Target, the C-terminal ligand-binding domain of a Rhizobium TetR/AcrR family transcriptional regulator: MFRQAATSSADLSTAIGSLRGSCADRIRGLLLISYESTANDRKTRELLRLSLAEGTRFPEAVDFYHGKFIAPTLAALTALVEQGVKSGEFRQDAAAHAPDVLASSIFHVAVWRLMFAGRKPIDGKAIVEAHIDLVMSGLVQRSGRRY

Starting binder, a 74-residue minibinder: SEEAIAAQRREDARDMLTLLAIVFRGLMEEGSNPPADRRLLRGQLNEAEIYFEAAGVEDEDFEALRAEIEEVLA

Co-folded model of the target and the binder:
Amino acid sequence: MFRQAATSSADLSTAIGSLRGSCADRIRGLLLISYESTANDRKTRELLRLSLAEGTRFPEAVDFYHGKFIAPTLAALTALVEQGVKSGEFRQDAAAHAPDVLASSIFHVAVWRLMFAGRKPIDGKAIVEAHIDLVMSGLVQRSGRRY
Amino acid sequence: SEEAIAAQRREDARDMLTLLAIVFRGLMEEGSNPPADRRLLRGQLNEAEIYFEAAGVEDEDFEALRAEIEEVLA
């Protein structure tokens, strides 16, 4: 962990904007940054707890949380998937346009830690690796190996 | 850097203050104060205090909100 200024405490939009490489490279980095800024960050998990408990009663609470911690990731995923499809890097399949699904494991880990951290341990590193592998397998054009 | 870390700690503390204020104001406008909401407010207030202590700054908006919440929870 050698980029503390760009981790869980940094402005999520700014960190996302510094990503480089292919669309796949940028999606990988985006997911890693998003995990560190949200599911792996205690402050952001406690804000999620409050939003879950009271959000349906107070729309401004969920709007604040969504705008700060969710929307930057979903917007970036949407843009990168679209860009990768247009350039031929990604498959044209319609499932590639569901950014909520592509990001959903981040929310799963956050909620799991809020509810079960001390009772049902989670291997966060293994989940992040599996999440990225599934996303890339679903998005990237497979050369010569259709099953 | 120390400056970037301090700035981030202040931003974290303000995020905690912002959401806590939105929720507290909404609860007071409804006039609802069930035991679950009281426990949630206490927990979130304690959490926000941790971040303001880590940031090393006194914040008038936080201290005013803290006083209001403490009075309601008393």

The site is mostly helical. The target offers a hydrophobic patch of Leu47, Leu50, Phe58, Ala61, Phe64 and Phe69, bordered by charges that include Asp41, Arg42, Lys43, Glu54, Arg57, Glu60 and Lys68, with its N-terminal loop nearby. The binder lays its first helix across the patch and adds contacts from its second. Every structure and outcome here comes from a prediction model and has not been tested by experiment.

Each step makes substitutions in the current lead, the best design so far, and is compared with it. At the outset, that is the starting binder.

The first step changes Gln8 to Val, Leu27 to Arg and Glu30 to Asp. In summary, predicted binding goes down. In the lead, Gln8 hydrogen-bonds to the backbone of target Ser9 and Ala10, Leu27 and Glu30 lie against target Phe58, and Glu30 pairs with target Arg57. Valine has no side-chain hydrogen-bonding group, arginine brings charge to a greasy spot, and aspartate has less reach. Any could matter, but the variant cannot be placed reliably on the target.

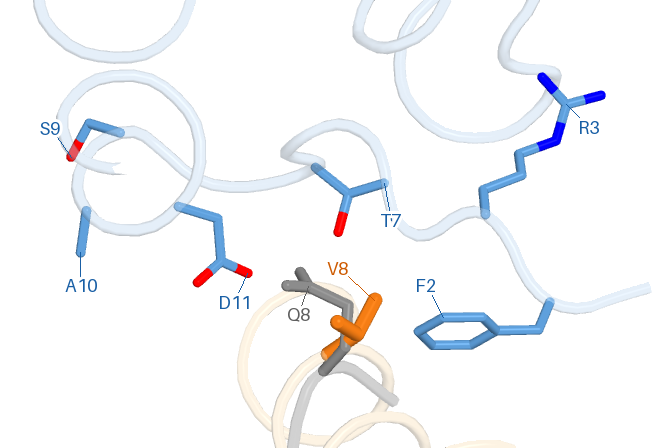
Gln8 to Val near target Thr7, Ser9 and Ala10, with the old side chain gray, the new one orange and target residues blue. Throughout, dashed lines are the polar contacts of just the one model drawn; the discussion ignores those that don't recur across predictions.

Next come Asp37 to Glu, Glu47 to Asp and Tyr51 to Trp, all in the second helix. The way I see it, these are a predicted loss for binding. Asp37 and Glu47 form salt bridges with target Arg57 and Arg42, while Tyr51 rests on target Lys43 and hydrogen-bonds to its backbone. The substitutions preserve charge and aromatic character, yet no dependable pose emerges. Geometry may matter here, though no single change can be blamed.

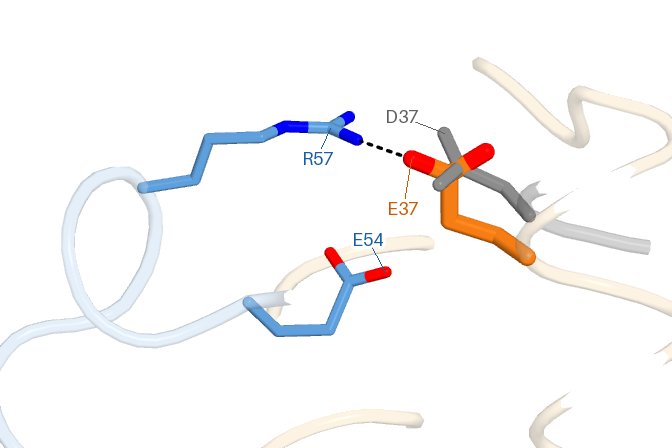
Asp37 to Glu beside target Glu54 and Arg57.

Change Glu47 to Tyr alone, and the binder is expected to end up weaker. The glutamate pairs with target Arg42 and leans on target Glu46. The variant's position on the target is uncertain, so I can only infer that a bulky neutral ring is a poor substitute for that acid.

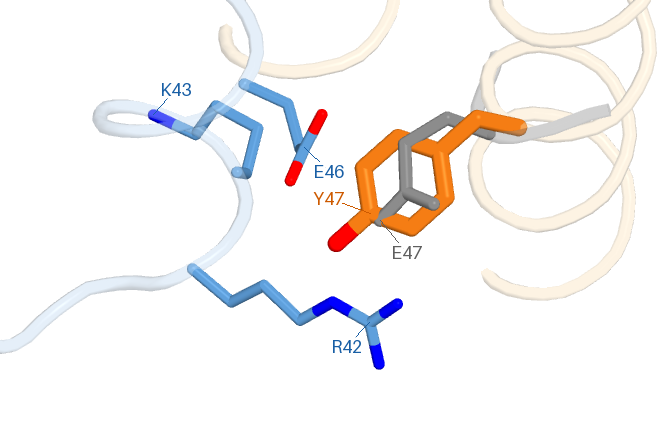
Glu47 to Tyr with target Arg42, Lys43 and Glu46.

For Asp15 to Leu, the summary is no real change in predicted binding. Aspartate bridges target Lys43 and Lys68, whereas leucine packs against target Lys43, Phe64 and Phe69 in a shifted pose. Hydrophobic contact plausibly repays the lost salt bridges, although other contacts move too. The lead keeps Asp15.

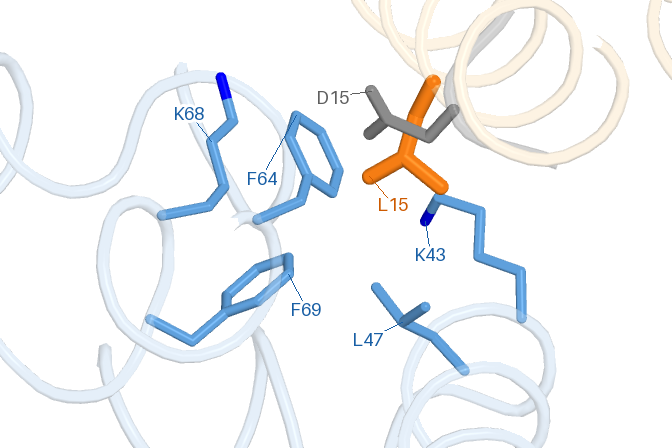
Asp15 to Leu among target Lys43, Phe64, Lys68 and Phe69.

I read Tyr51 to Glu as a predicted loss. An acid might seem suited to target Arg42 and Lys43, but it gives up the ring that lies on Lys43 and the hydroxyl that can donate a hydrogen bond to its backbone. The model finds no convincing arrangement for this complex, and Tyr51 stays.

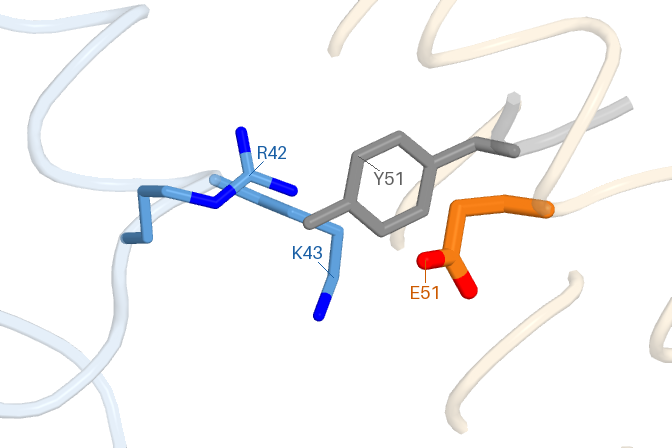
Tyr51 to Glu next to target Arg42 and Lys43.

Swap Arg25 for Asn, and the binder is predicted to be far stronger. Neither side chain touches the target consistently. The pose shifts: binder Asp15 and Leu40 gain packing on target Lys43 and Phe58, respectively, while Leu19 leaves target Ala61 and Phe64, and Met16 leaves target Leu47. Similar movements accompany Asp15 to Leu without benefit, so the contacts do not explain the gain. This design becomes the current lead.

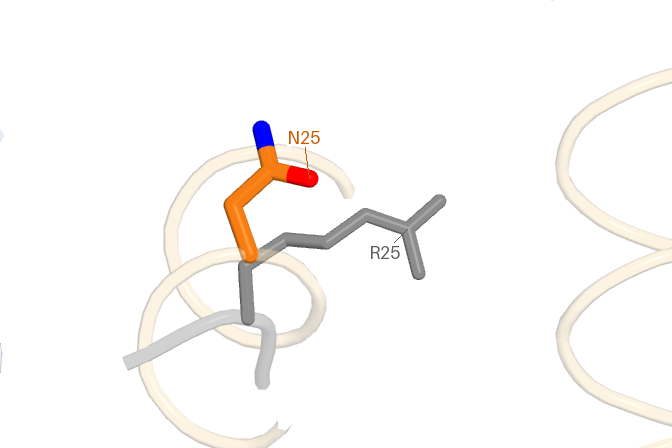
Arg25 to Asn, with no target residue close enough to draw.

The next step is Val23 to Ile, and its effect on predicted binding is essentially nil. In the current lead, valine touches target Phe58, and the longer isoleucine also reaches target Leu50. Meanwhile binder Asp15 loses its packing on target Lys43. The extra carbon fits the hydrophobic patch without earning a place in the lead.

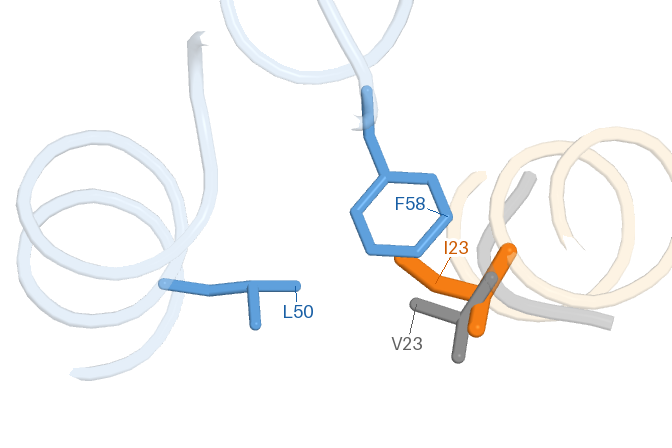
Val23 to Ile against target Leu50 and Phe58.

Val23 to Ile then returns with Met28 to Gln and Glu29 to Arg. To my eye, the combination is a predicted gain. Ile23 again spans target Leu50 and Phe58, and position 28 stays clear of the target. Glu29 has no lasting contact, but Arg29 forms a salt bridge with target Glu60 as the pose adjusts. Since isoleucine alone is neutral, this charge pair is an attractive explanation, though it is not isolated. All three substitutions carry forward.

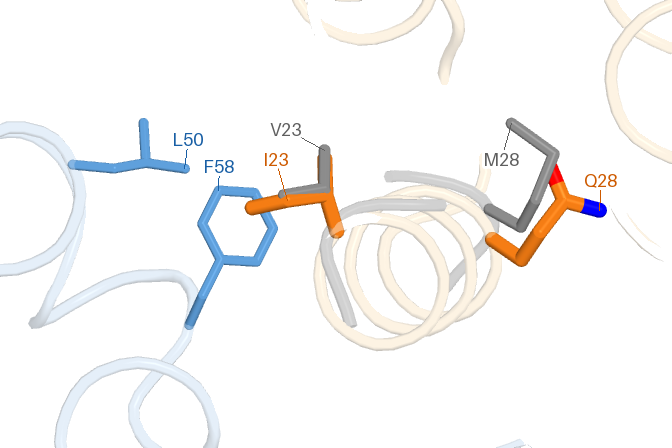
Val23 to Ile and Met28 to Gln, shown with target Leu50 and Phe58.

Replace Leu65 with Asp, and the binder is expected to be far weaker. This position, in the third helix, makes no persistent target contact either way. The pose moves, with mixed gains and losses along the first helix that do not account for the drop. Aspartate is poor both at forming helices and at being buried, so it may unsettle the binder's own fold.

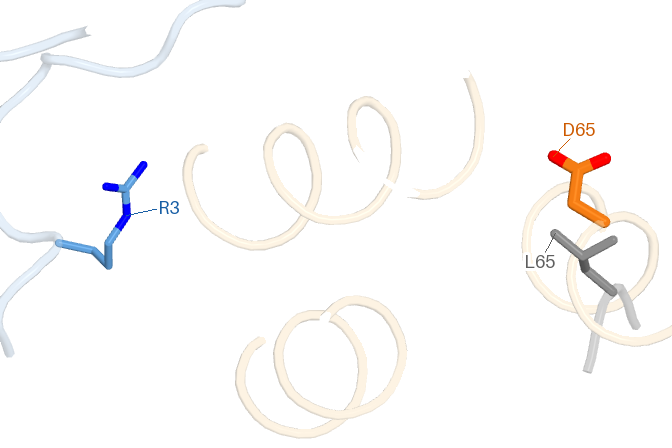
Leu65 to Asp, with target Arg3 nearby.

For Leu27 to Val, predicted binding heads downward. Both side chains touch target Phe58, but the pose shifts. Valine is shorter and, being branched close to the backbone, less comfortable in a helix. It may therefore meet the ring less well, even though the contact survives.

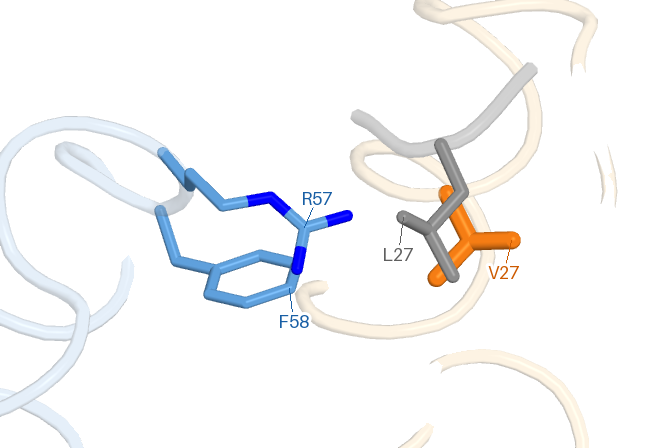
Leu27 to Val beside target Arg57 and Phe58.

Glu11 to Arg, Glu47 to Ile and Glu68 to Asp arrive together, and I read them as a large predicted loss. Binder Glu11 pairs with target Lys68 and packs on target Ser8 and Asp11, whereas arginine only grazes Asp11. Ile47 gives up the salt bridge to target Arg42, and binder Tyr51 loses its hydrogen bond to that same arginine. Binder position 68 has no regular contact before or after. The broken charge pairs are likely contributors, but their shares are unknown.

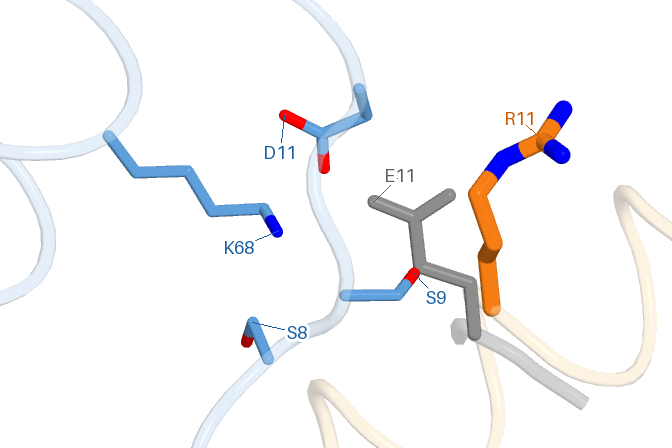
Glu11 to Arg among target Ser8, Ser9, Asp11 and Lys68.

Swap Glu11 for Lys on its own, and the model expects a weaker binder. The pose shifts, and lysine turns an unfavorable closeness to target Asp11 into a salt bridge, but it forfeits the bridge to target Lys68 and the packing on target Ser8. Together with the arginine variant, this suggests that Lys68 is the more valuable partner. Glu11 remains.

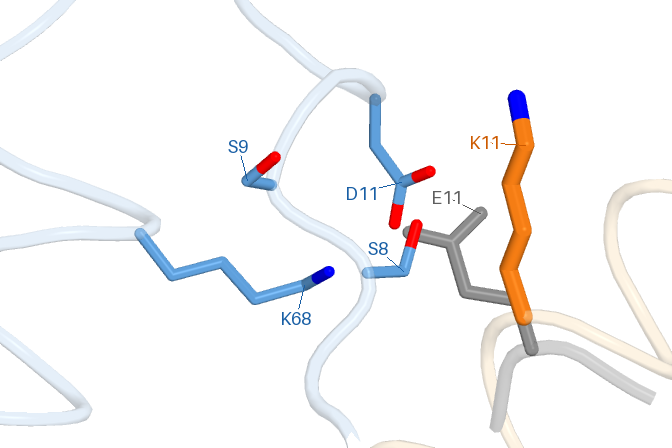
Glu11 to Lys with target Ser8, Ser9, Asp11 and Lys68.

The following step combines Leu17 to Ile, Ala21 to Gln and Leu27 to Tyr. In short, predicted binding falls sharply. Positions 17 and 21 have no sustained target contact in either design. Tyrosine keeps leucine's contact with target Phe58, adds packing on target Glu54 and Arg57, and hydrogen-bonds to Glu54. In the altered pose, however, binder Leu40 loses Phe58 and Asp15 loses packing on target Lys43. The ring may displace the binder, or the other substitutions may disturb its helix. Added contacts alone do not make a better design.

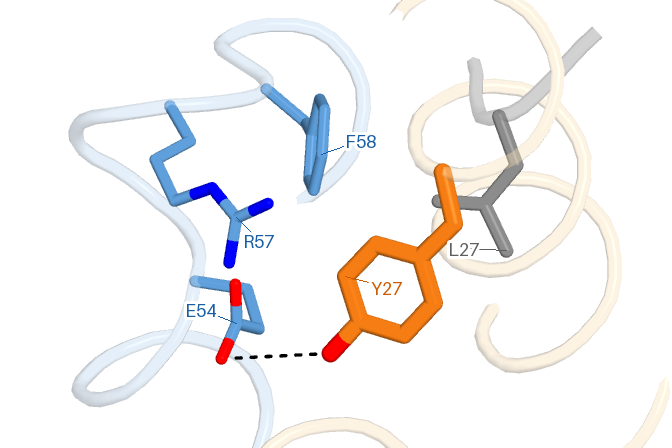
Leu27 to Tyr alongside target Glu54, Arg57 and Phe58.

As I see it, Thr18 to Ser is a predicted loss. Serine still touches target Phe64, and the shifted pose brings binder Ile22 onto that ring as well. The contacts offer no clear explanation, though threonine's methyl group may give a better fit against the aromatic surface.

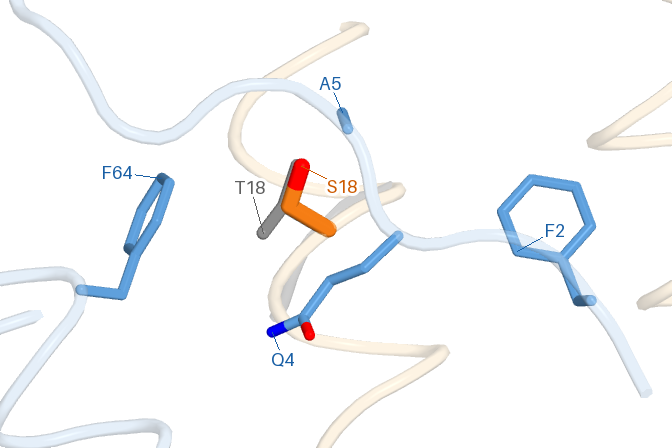
Thr18 to Ser near target Phe64, Phe2, Gln4 and Ala5.

Trim Leu19 to Ala, and the binder comes out stronger in the prediction. Leucine packs on target Leu47 and Leu50, which alanine hardly reaches. As the pose changes, binder Met16 gains target Leu47, Ile22 gains target Phe64, and Leu40 moves from target Phe58 to Glu54. Binder Glu11 also draws away from the like-charged target Asp11. The smaller side chain may let the helix settle so that its neighbors fit better. Ala19 joins the current lead.

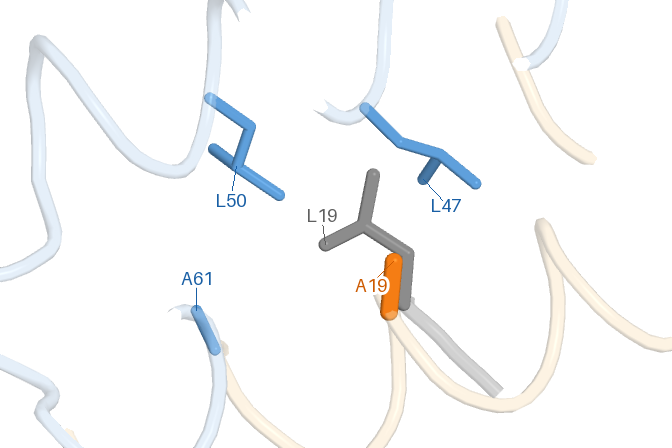
Leu19 to Ala facing target Leu47, Leu50 and Ala61.

For Gln8 to Met, predicted binding is about level. Glutamine packs on target Thr7 and Ser8 and hydrogen-bonds to the Ser8 backbone, while methionine lies against target Arg3 and Thr7. This loop seems able to accommodate either long side chain, so the hydrogen bond looks dispensable. The lead keeps Gln8.

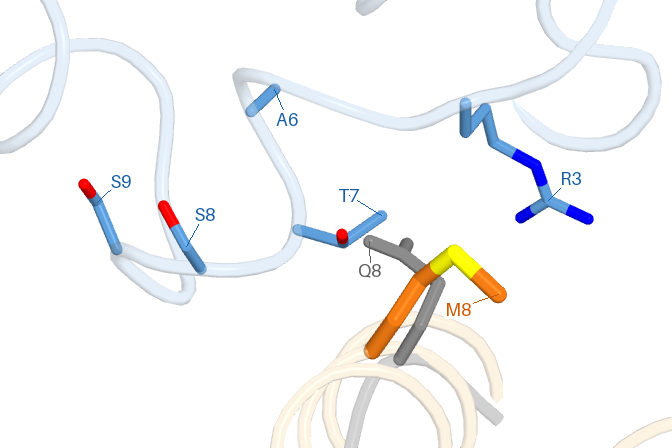
Gln8 to Met beside target Arg3, Thr7 and Ser8.

The best design overall carries Leu19 to Ala, Val23 to Ile, Arg25 to Asn, Met28 to Gln and Glu29 to Arg. It is predicted to bind far better than the starting binder, and its interface is modelled with confidence.

Final binder: SEEAIAAQRREDARDMLTALAIIFNGLQREGSNPPADRRLLRGQLNEAEIYFEAAGVEDEDFEALRAEIEEVLA

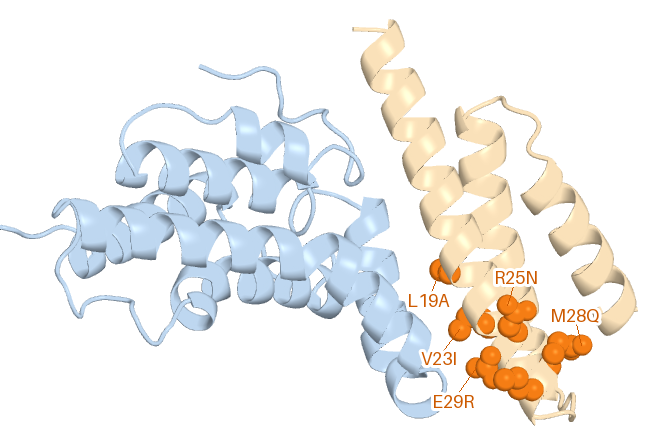
The whole final complex, with the target pale blue, the binder pale orange and side chains that differ from the start as orange spheres.

For this target, the predictions favor a helix with carefully sized side chains along the hydrophobic patch. Binder Met16 meets target Leu47, Thr18 and Ile22 meet target Phe64, and Ile23 and Leu27 meet target Phe58, with Gln44 joining Ile23 on target Leu50. Position 19 does better small, position 23 accepts valine or isoleucine, and shortening Thr18 or Leu27 is unfavorable.

Around the patch, the favored design matches the target's charges. Binder Glu11, Asp12 and Asp15 face target Lys43 and Lys68, although leucine also serves at position 15. Binder Glu30 and Asp37 pair with target Arg57, and Arg29 with target Glu60. Tyr51 is worth keeping beside target Arg42 and Lys43, as is Glu47, even though its salt bridge is not evident in the final model.

The predictions argue against a positive charge at binder position 11, tyrosine at 47 and glutamate at 51. They are also sensitive to binder residues with no steady target contact, favoring asparagine over arginine at 25 and leucine over aspartate at 65.